Researcher: The target is an MPN domain-containing protein from a Nitrososphaeria archaeon: MTILFSRVDLNKIIEHCWAEYPYEACGILAGLIRGEEKTVTRIYSTRNTLRSATRYQVDPEEQVRVFEEIEESRLDLIGFYHSHPSFTAQPSGIDEKHAYYPEQSYVIISLMGGEAEVRSYVWRDRFLEEAVQVVE

The starting nanobody, numbered sequentially like the target, is: DVQLVESGGGLVQPGGSLRLSCAASESIADIVVLAWYRQGPGEQRELVAVINSGENTVYADSVKGRFTISRDNAKNMVYLLMSNLRPEDTAVYYCNRNKLDPWGQGTQVTVSS

Predicted structure:
């Protein structure tokens, strides 16, 4: 299980996470899936409707529009990202309660300590970590 | 790339204060993250402080309560006010956009009696 980001896209995600600090940021990831390898080719920074440092909810209207755009572009929905402004990049119990879709990636960006740490997970009755690789 | 030029370093005694400045070649008003880093002799570069566009800040534990990062978008400046300086604060200090830019020359701070 591997998720691949370009450096540019990963930097855009981290910048979005810092723009929302101290609140959680969230967004949607699209690209190409080949077996266990996922390549992110498009990022959508979405609004967190909860304005919370510990919880997030992607704006439902924005989610619908983004899903339609992904389909029209003939891309795969890879998954979602959200930030932990003050906690590690480990999934929370709240994250587990909202993980309904197997195969989708749940990417967590921690800003704890001021340095971004990025981890990714797939839900298969529990969060299983998947390797994050960056293409320069 | 935005060029960031550090200044304001010098020799100070323990307990002293300095204000470092970082001048940007372009407007910083739309720059989300600006940070100060430092590198001591024989050490790896480490994060000192981060400030986002909303002026929320994060500090390394070693400098909390002694250092203050700020930004002045009108002057295109980022500052690091350092107080109660200690010998272990001796380092070259760098300003950067969350490691996105090439590192500048930095500004040397030396804390010695």
């Amino acid at each position: 299980m591997t998720i691949l980001f370009s450096r540019v896209d990963l930097n855009k995600i981290i910048e979005h996470c810092w723009a929302e600090y101290p609140y959680e940021a969230c967004g949607i990831l699209a690209g190409l899936i080949r077996g266990e390898e996922k390549t992110v080719t498009r990022i959508y920074s979405t609004r967190n409707t909860l304005r919370s440092a510990t919880r997030y909810q992607v704006d439902p209207e924005e989610q619908v529009r983004v899903f339609e755009e992904i389909e029209e572009s003939r891309l795969d929905l890879i998954g979602f990202y959200h930030s932990h402004p003050s906690f590690t990049a480990q999934p929370s119990g709240i994250d587990e309660k909202h993980a309904y879709y197997p195969e989708q990636s749940y990417v967590i960006i921690s800003l704890m300590g001021g340095e971004a740490e990025v981890r990714s997970y797939v839900w298969r009755d529990r969060f299983l970590e998947e390797a994050v690789q960056v293409v320069e | 790339d935005v060029q960031l030029v550090e200044s304001g370093g010098g020799l100070v005694q323990p307990g002293g204060s300095l204000r470092l400045s970082c001048a940007a070649s372009e407007s910083i008003a739309d720059i989300v993250v600006l940070a100060w880093y430092r590198q001591g002799p024989g050490e790896q570069r480490e994060l000192v402080a981060v400030i986002n566009s909303g002026e929320n800040t994060v500090y390394a534990d070693s400098v909390k309560g002694r250092f203050t990062i700020s930004r002045d978008n009108a002057k295109n400046m980022v500052y690091l006010l350092m107080s109660n300086l200690r010998p272990e604060d001796t380092a070259v200090y760098y300003c950067n956009r969350n490691k996105l830019d090439p590192w500048g020359q930095g500004t040397q701070v030396t804390v010695s009696s």

Modeller: All structures and binding effects here come from computation rather than measurement.

Researcher: The first variant changes the binder with p.Val33Ala in CDR1 and p.Asn52Leu in CDR2. Val33 rests against target Trp18, and Asn52 hydrogen-bonds to the backbone of target Trp18 and Tyr21. Could these changes weaken the interaction?

Modeller: Yes, they likely weaken it greatly, and no reliable bound structure emerges. Alanine offers the tryptophan less surface, and leucine's side chain cannot hydrogen-bond. Either could be responsible.

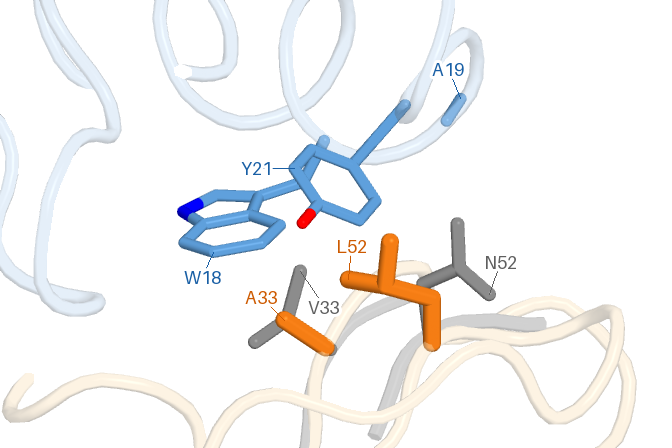
Binder p.Asn52Leu and p.Val33Ala overlaid on the parent pose near target Trp18, Ala19 and Tyr21, with old side chains gray, new ones orange and target residues blue. The close-ups each come from a single predicted structure, whose polar contacts are dashed; the discussion ignores those that don't recur across predictions.

Researcher: Binder Asn56, in CDR2, touches target Tyr21 and hydrogen-bonds to its backbone. Lys99, in CDR3, forms a salt bridge with target Glu115. Is the variant with p.Asn56Leu and p.Lys99Arg a stronger binder?

Modeller: No, it's predicted to be much weaker, and its placement is uncertain. Arginine keeps the charge while leucine gives up a hydrogen bond, so I suspect position 56, but this pair can't settle that.

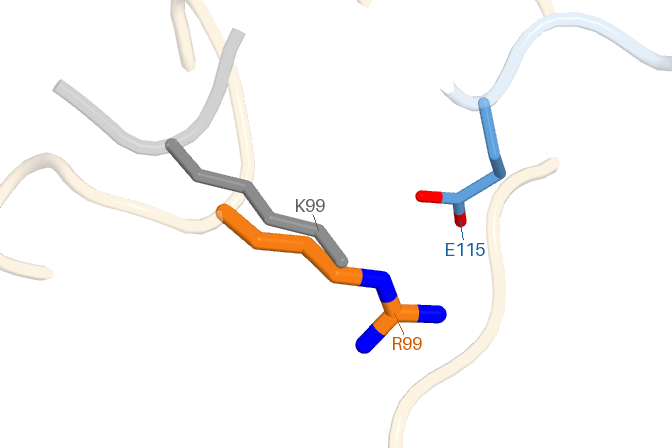
Binder p.Lys99Arg overlaid on the parent pose beside target Glu115.

Researcher: Again, binder Asn56 contacts target Tyr21, while Leu100 in CDR3 lies against Asn11 on the target's helix. Can I order p.Asn56Tyr with p.Leu100Met without worrying about losing binding?

Modeller: Yes, predicted binding improves, and this becomes the parent sequence. Tyr56 loses the hydrogen bond but lies against both Tyr21 and Pro22 in a target loop, while Met100 keeps the Asn11 contact. Ring-to-ring packing may repay the lost bond, though methionine could also contribute.

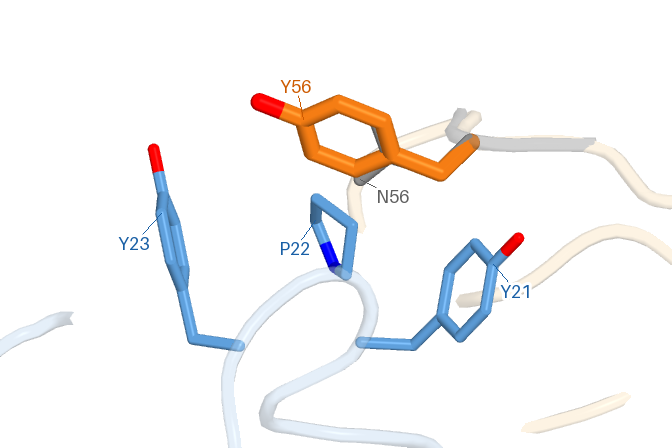
Binder p.Asn56Tyr with target Tyr21, Pro22 and Tyr23.

Researcher: Binder Asn52 keeps its backbone bonds and now also presses against target Trp18. Asn98, in CDR3, only grazes target Ile14 and Trp18. Rate p.Asn52Ile with p.Asn98His as positive, negative or null for affinity.

Modeller: Strongly negative, most likely, with no dependable model of the complex. Isoleucine, like leucine, has no amide to offer the target backbone. The larger histidine might also crowd the helix.

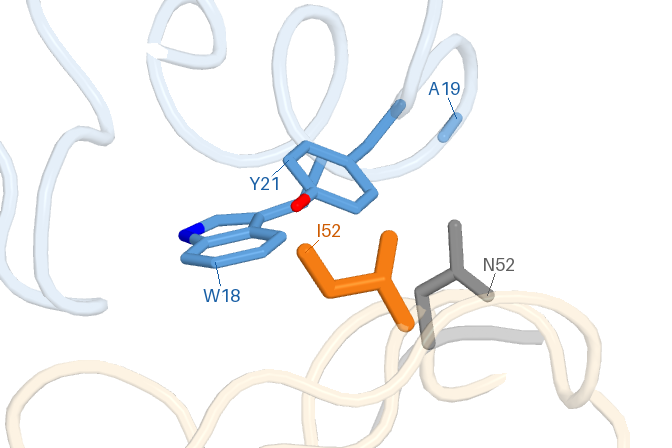
Binder p.Asn52Ile overlaid on the parent pose near target Trp18, Ala19 and Tyr21.

Researcher: Binder Tyr56 covers target Tyr21 and Pro22, and its neighbour Thr57 just brushes Tyr21. Could p.Tyr56Ile with p.Thr57Phe weaken the interaction?

Modeller: Yes, a large loss is predicted, and the binder finds no convincing position. Isoleucine supplies neither tyrosine's flat ring nor asparagine's hydrogen bond, so being hydrophobic may not be enough there. Phenylalanine could separately disturb CDR2.

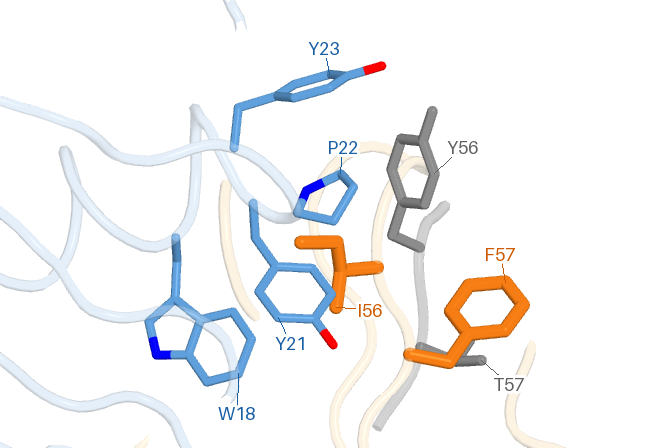
Binder p.Tyr56Ile and p.Thr57Phe overlaid on the parent pose near target Trp18, Tyr21, Pro22 and Tyr23.

Researcher: Binder Val32, in CDR1, meets the target helix at Glu15, Trp18 and Ala19. Val58, in CDR2, touches target Trp18, Tyr21, Gly113 and Gly114. Is the variant with p.Val32His and p.Val58Ile a stronger binder?

Modeller: Yes, it's predicted to be stronger, and both changes join the parent sequence. Each position keeps its partners. His32 adds a backbone hydrogen bond with target Glu15, and the unchanged binder Arg97 gains a salt bridge to that glutamate. Isoleucine's extra carbon may fill the space between the aromatic rings and glycines better, but I can't divide the credit.

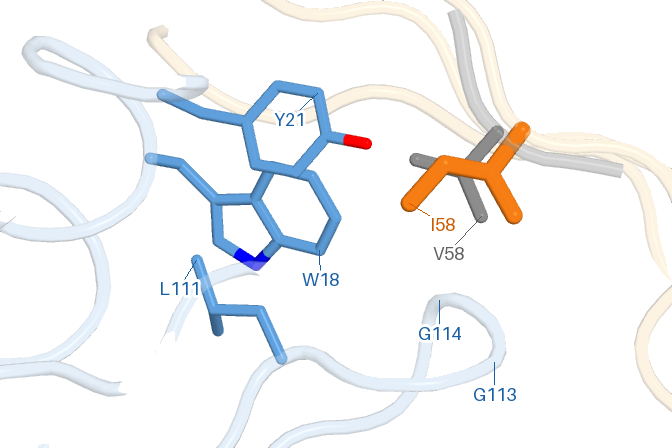
Binder p.Val58Ile with target Trp18, Tyr21, Leu111, Gly113 and Gly114.

Researcher: In CDR3, binder Arg97 and Lys99 now pair with target Glu15 and Glu115, respectively. Can I order p.Arg97Leu with p.Lys99Tyr without worrying about losing binding?

Modeller: No, binding likely drops sharply, and the bound arrangement is unresolved. Neither replacement is charged, so both glutamates would lose their salt-bridge partners, which plausibly explains the drop.

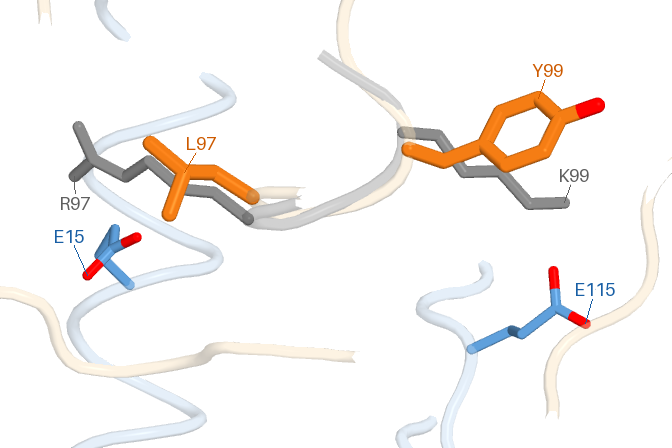
Binder p.Lys99Tyr and p.Arg97Leu overlaid on the parent pose near target Glu15 and Glu115.

Researcher: Binder Val33 and Asn52 both touch target Trp18, with Asn52 bonded to the backbone there and at Tyr21. How would you rate p.Val33Ile with p.Asn52Met for affinity?

Modeller: Very negative, most likely, with no trustworthy complex. Methionine is flexible but can't replace the amide's hydrogen bonds. Leucine, isoleucine and methionine at 52 all accompany predicted losses, though always alongside another change, here a bulkier residue at 33.

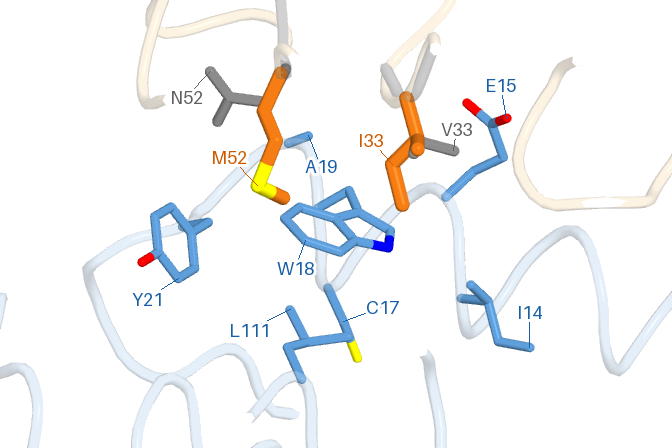
Binder p.Asn52Met and p.Val33Ile overlaid on the parent pose near target residues including Glu15, Trp18, Ala19 and Tyr21.

Researcher: Binder His32 sits against target Glu15, Trp18 and Ala19, with a backbone hydrogen bond to Glu15, and Lys99 pairs with target Glu115. Could p.His32Trp with p.Lys99Tyr weaken the interaction?

Modeller: Yes, it likely weakens it substantially, leaving the binding geometry unclear. Tyrosine again removes the charge facing Glu115, even though binder Arg97 stays. Tryptophan may also be too large to fit against the helix.

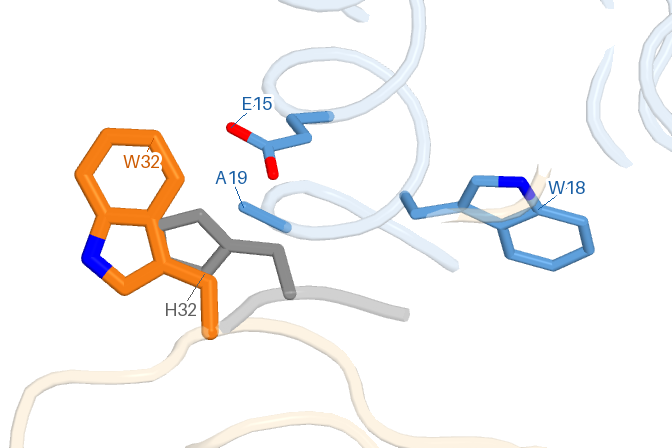
Binder p.His32Trp with target Glu15, Trp18 and Ala19.

Researcher: Take p.His32Trp, at that same helix contact, with p.Val50Tyr instead. Binder Val50, in CDR2, touches target Trp18 and Gly114. Is this variant a stronger binder?

Modeller: No, it's expected to be far weaker, with no credible docked position. Both changes put large rings where smaller residues already reach Trp18, so crowding is a reasonable guess. Neither is tested alone.

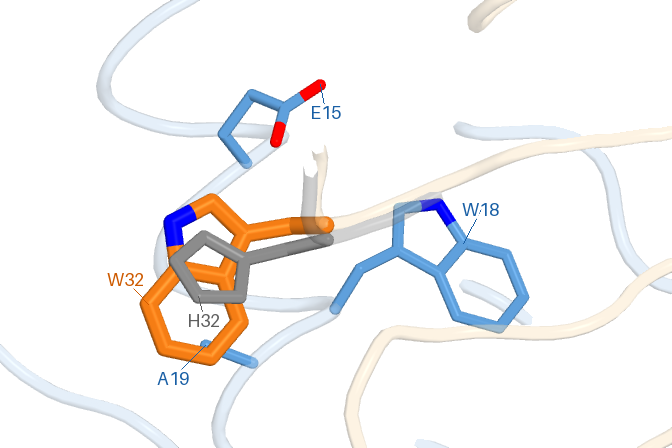
Binder p.His32Trp overlaid on the parent pose near target Glu15, Trp18 and Ala19.

Researcher: Binder Lys99 still forms its salt bridge with target Glu115. Can I order p.Lys99Arg alone without worrying about losing binding?

Modeller: Yes, binding is predicted to improve, and Arg99 enters the parent sequence. The salt bridge persists, and arginine's broad guanidinium group may meet the carboxylate more favorably. That casts more suspicion on leucine at 56 in the earlier pairing, although the parent sequence differs there.

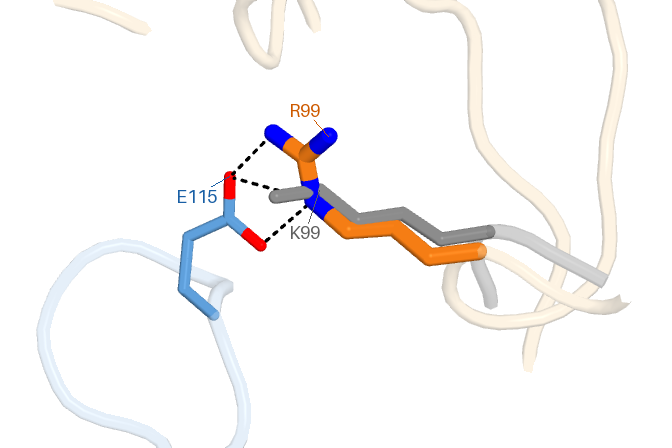
Binder p.Lys99Arg with target Glu115.

Researcher: Binder Val33 leans on target Trp18, and Arg99 pairs with target Glu115. Rate p.Val33Ile with p.Arg99Asn for affinity.

Modeller: Most likely a large negative, and the model can't place the binder with confidence. Asparagine is polar but short and neutral, so it can't sustain the salt bridge. Isoleucine at 33 may add crowding.

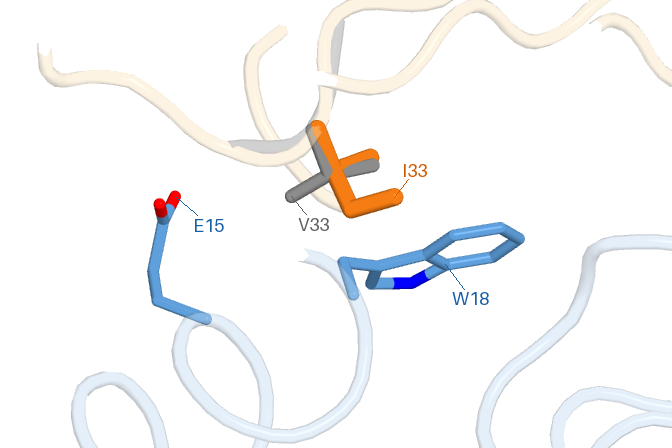
Binder p.Val33Ile overlaid on the parent pose near target Glu15 and Trp18.

Researcher: Binder Val33 touches only Trp18 on the target. Could p.Val33Tyr by itself weaken the interaction?

Modeller: Yes, the predicted loss is large. Tyr33 keeps the Trp18 contact and reaches target Gly114, hydrogen-bonding to its backbone. However, binder His32 and Arg97 lose their hydrogen bond and salt bridge with Glu15, and Asn52 no longer packs against Trp18. The larger ring appears to shift the binder, so its new contacts cost more than they bring.

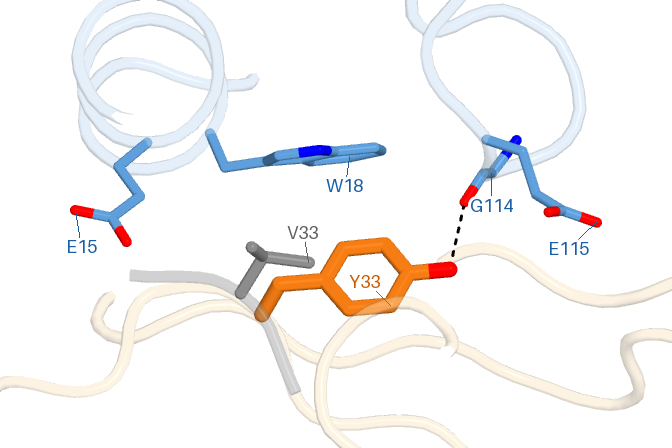
Binder p.Val33Tyr with target Glu15, Trp18, Gly114 and Glu115.

Researcher: Binder Tyr56 lies on target Tyr21 and Pro22, and Arg99 pairs with target Glu115. Does restoring the starting residues with p.Tyr56Asn and p.Arg99Lys give a stronger binder?

Modeller: No, it's modelled as much weaker. Asn56 touches Tyr21 and regains the backbone hydrogen bond but misses Pro22, while Lys99 keeps the salt bridge. Giving up arginine probably explains some of the loss, and giving up the ring may add to it.

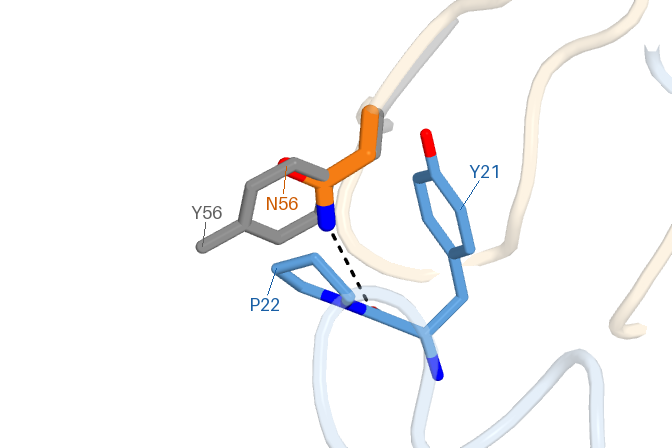
Binder p.Tyr56Asn with target Tyr21 and Pro22.

Researcher: Binder Asp30, in CDR1, makes only glancing contact with target Glu15, and Tyr56 still covers target Tyr21 and Pro22. Can I order p.Asp30Tyr with p.Tyr56His without worrying about losing binding?

Modeller: No, binding likely falls steeply, and no reliable complex is predicted. Histidine's smaller, more polar ring may cover the target loop less well. The slight contact at position 30 says little about what tyrosine does there.

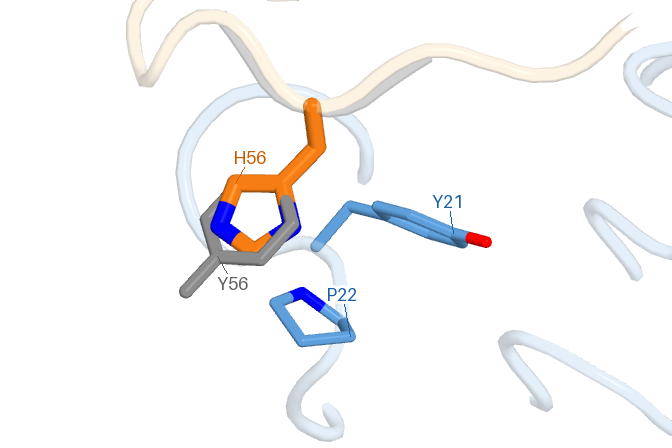
Binder p.Tyr56His overlaid on the parent pose near target Tyr21 and Pro22.

Researcher: Which design is best overall?

Modeller: The one carrying p.Val32His, p.Asn56Tyr, p.Val58Ile, p.Lys99Arg and p.Leu100Met. It is predicted to bind far better than the starting nanobody, with a confidently modelled interface.

Its sequence is: DVQLVESGGGLVQPGGSLRLSCAASESIADIHVLAWYRQGPGEQRELVAVINSGEYTIYADSVKGRFTISRDNAKNMVYLLMSNLRPEDTAVYYCNRNRMDPWGQGTQVTVSS

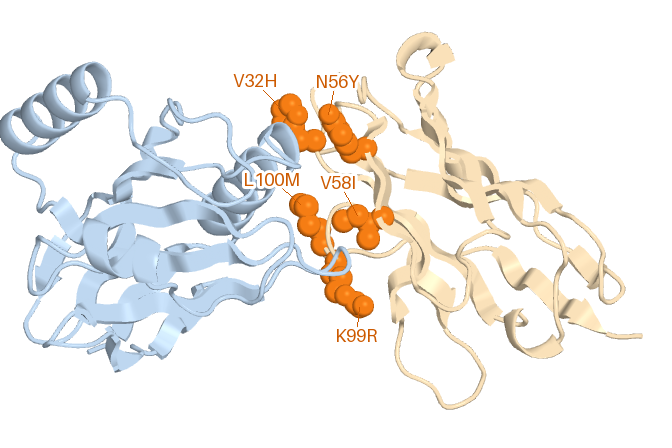
The whole final complex, with the target pale blue, the binder pale orange and side chains that differ from the start as orange spheres.

Researcher: What does this target want from a binder?

Modeller: The predictions favor a close fit around target Trp18, provided by binder His32, Val33, Val50, Asn52 and Ile58, with the amide of Asn52 bonding to the target backbone. They favor tyrosine at binder position 56, over target Tyr21 and Pro22, and arginines at 97 and 99, facing target Glu15 and Glu115. Binder Met100 against target Asn11 and framework Leu47 against target Gly114 and Glu115 complete the interface.

They disfavor large aromatic residues at binder positions 32, 33 and 50, hydrophobic replacements for Asn52, and neutral residues opposite the glutamates. Only the gain from arginine at 99 and the loss from tyrosine at 33 rest on single changes, so the other preferences are less certain.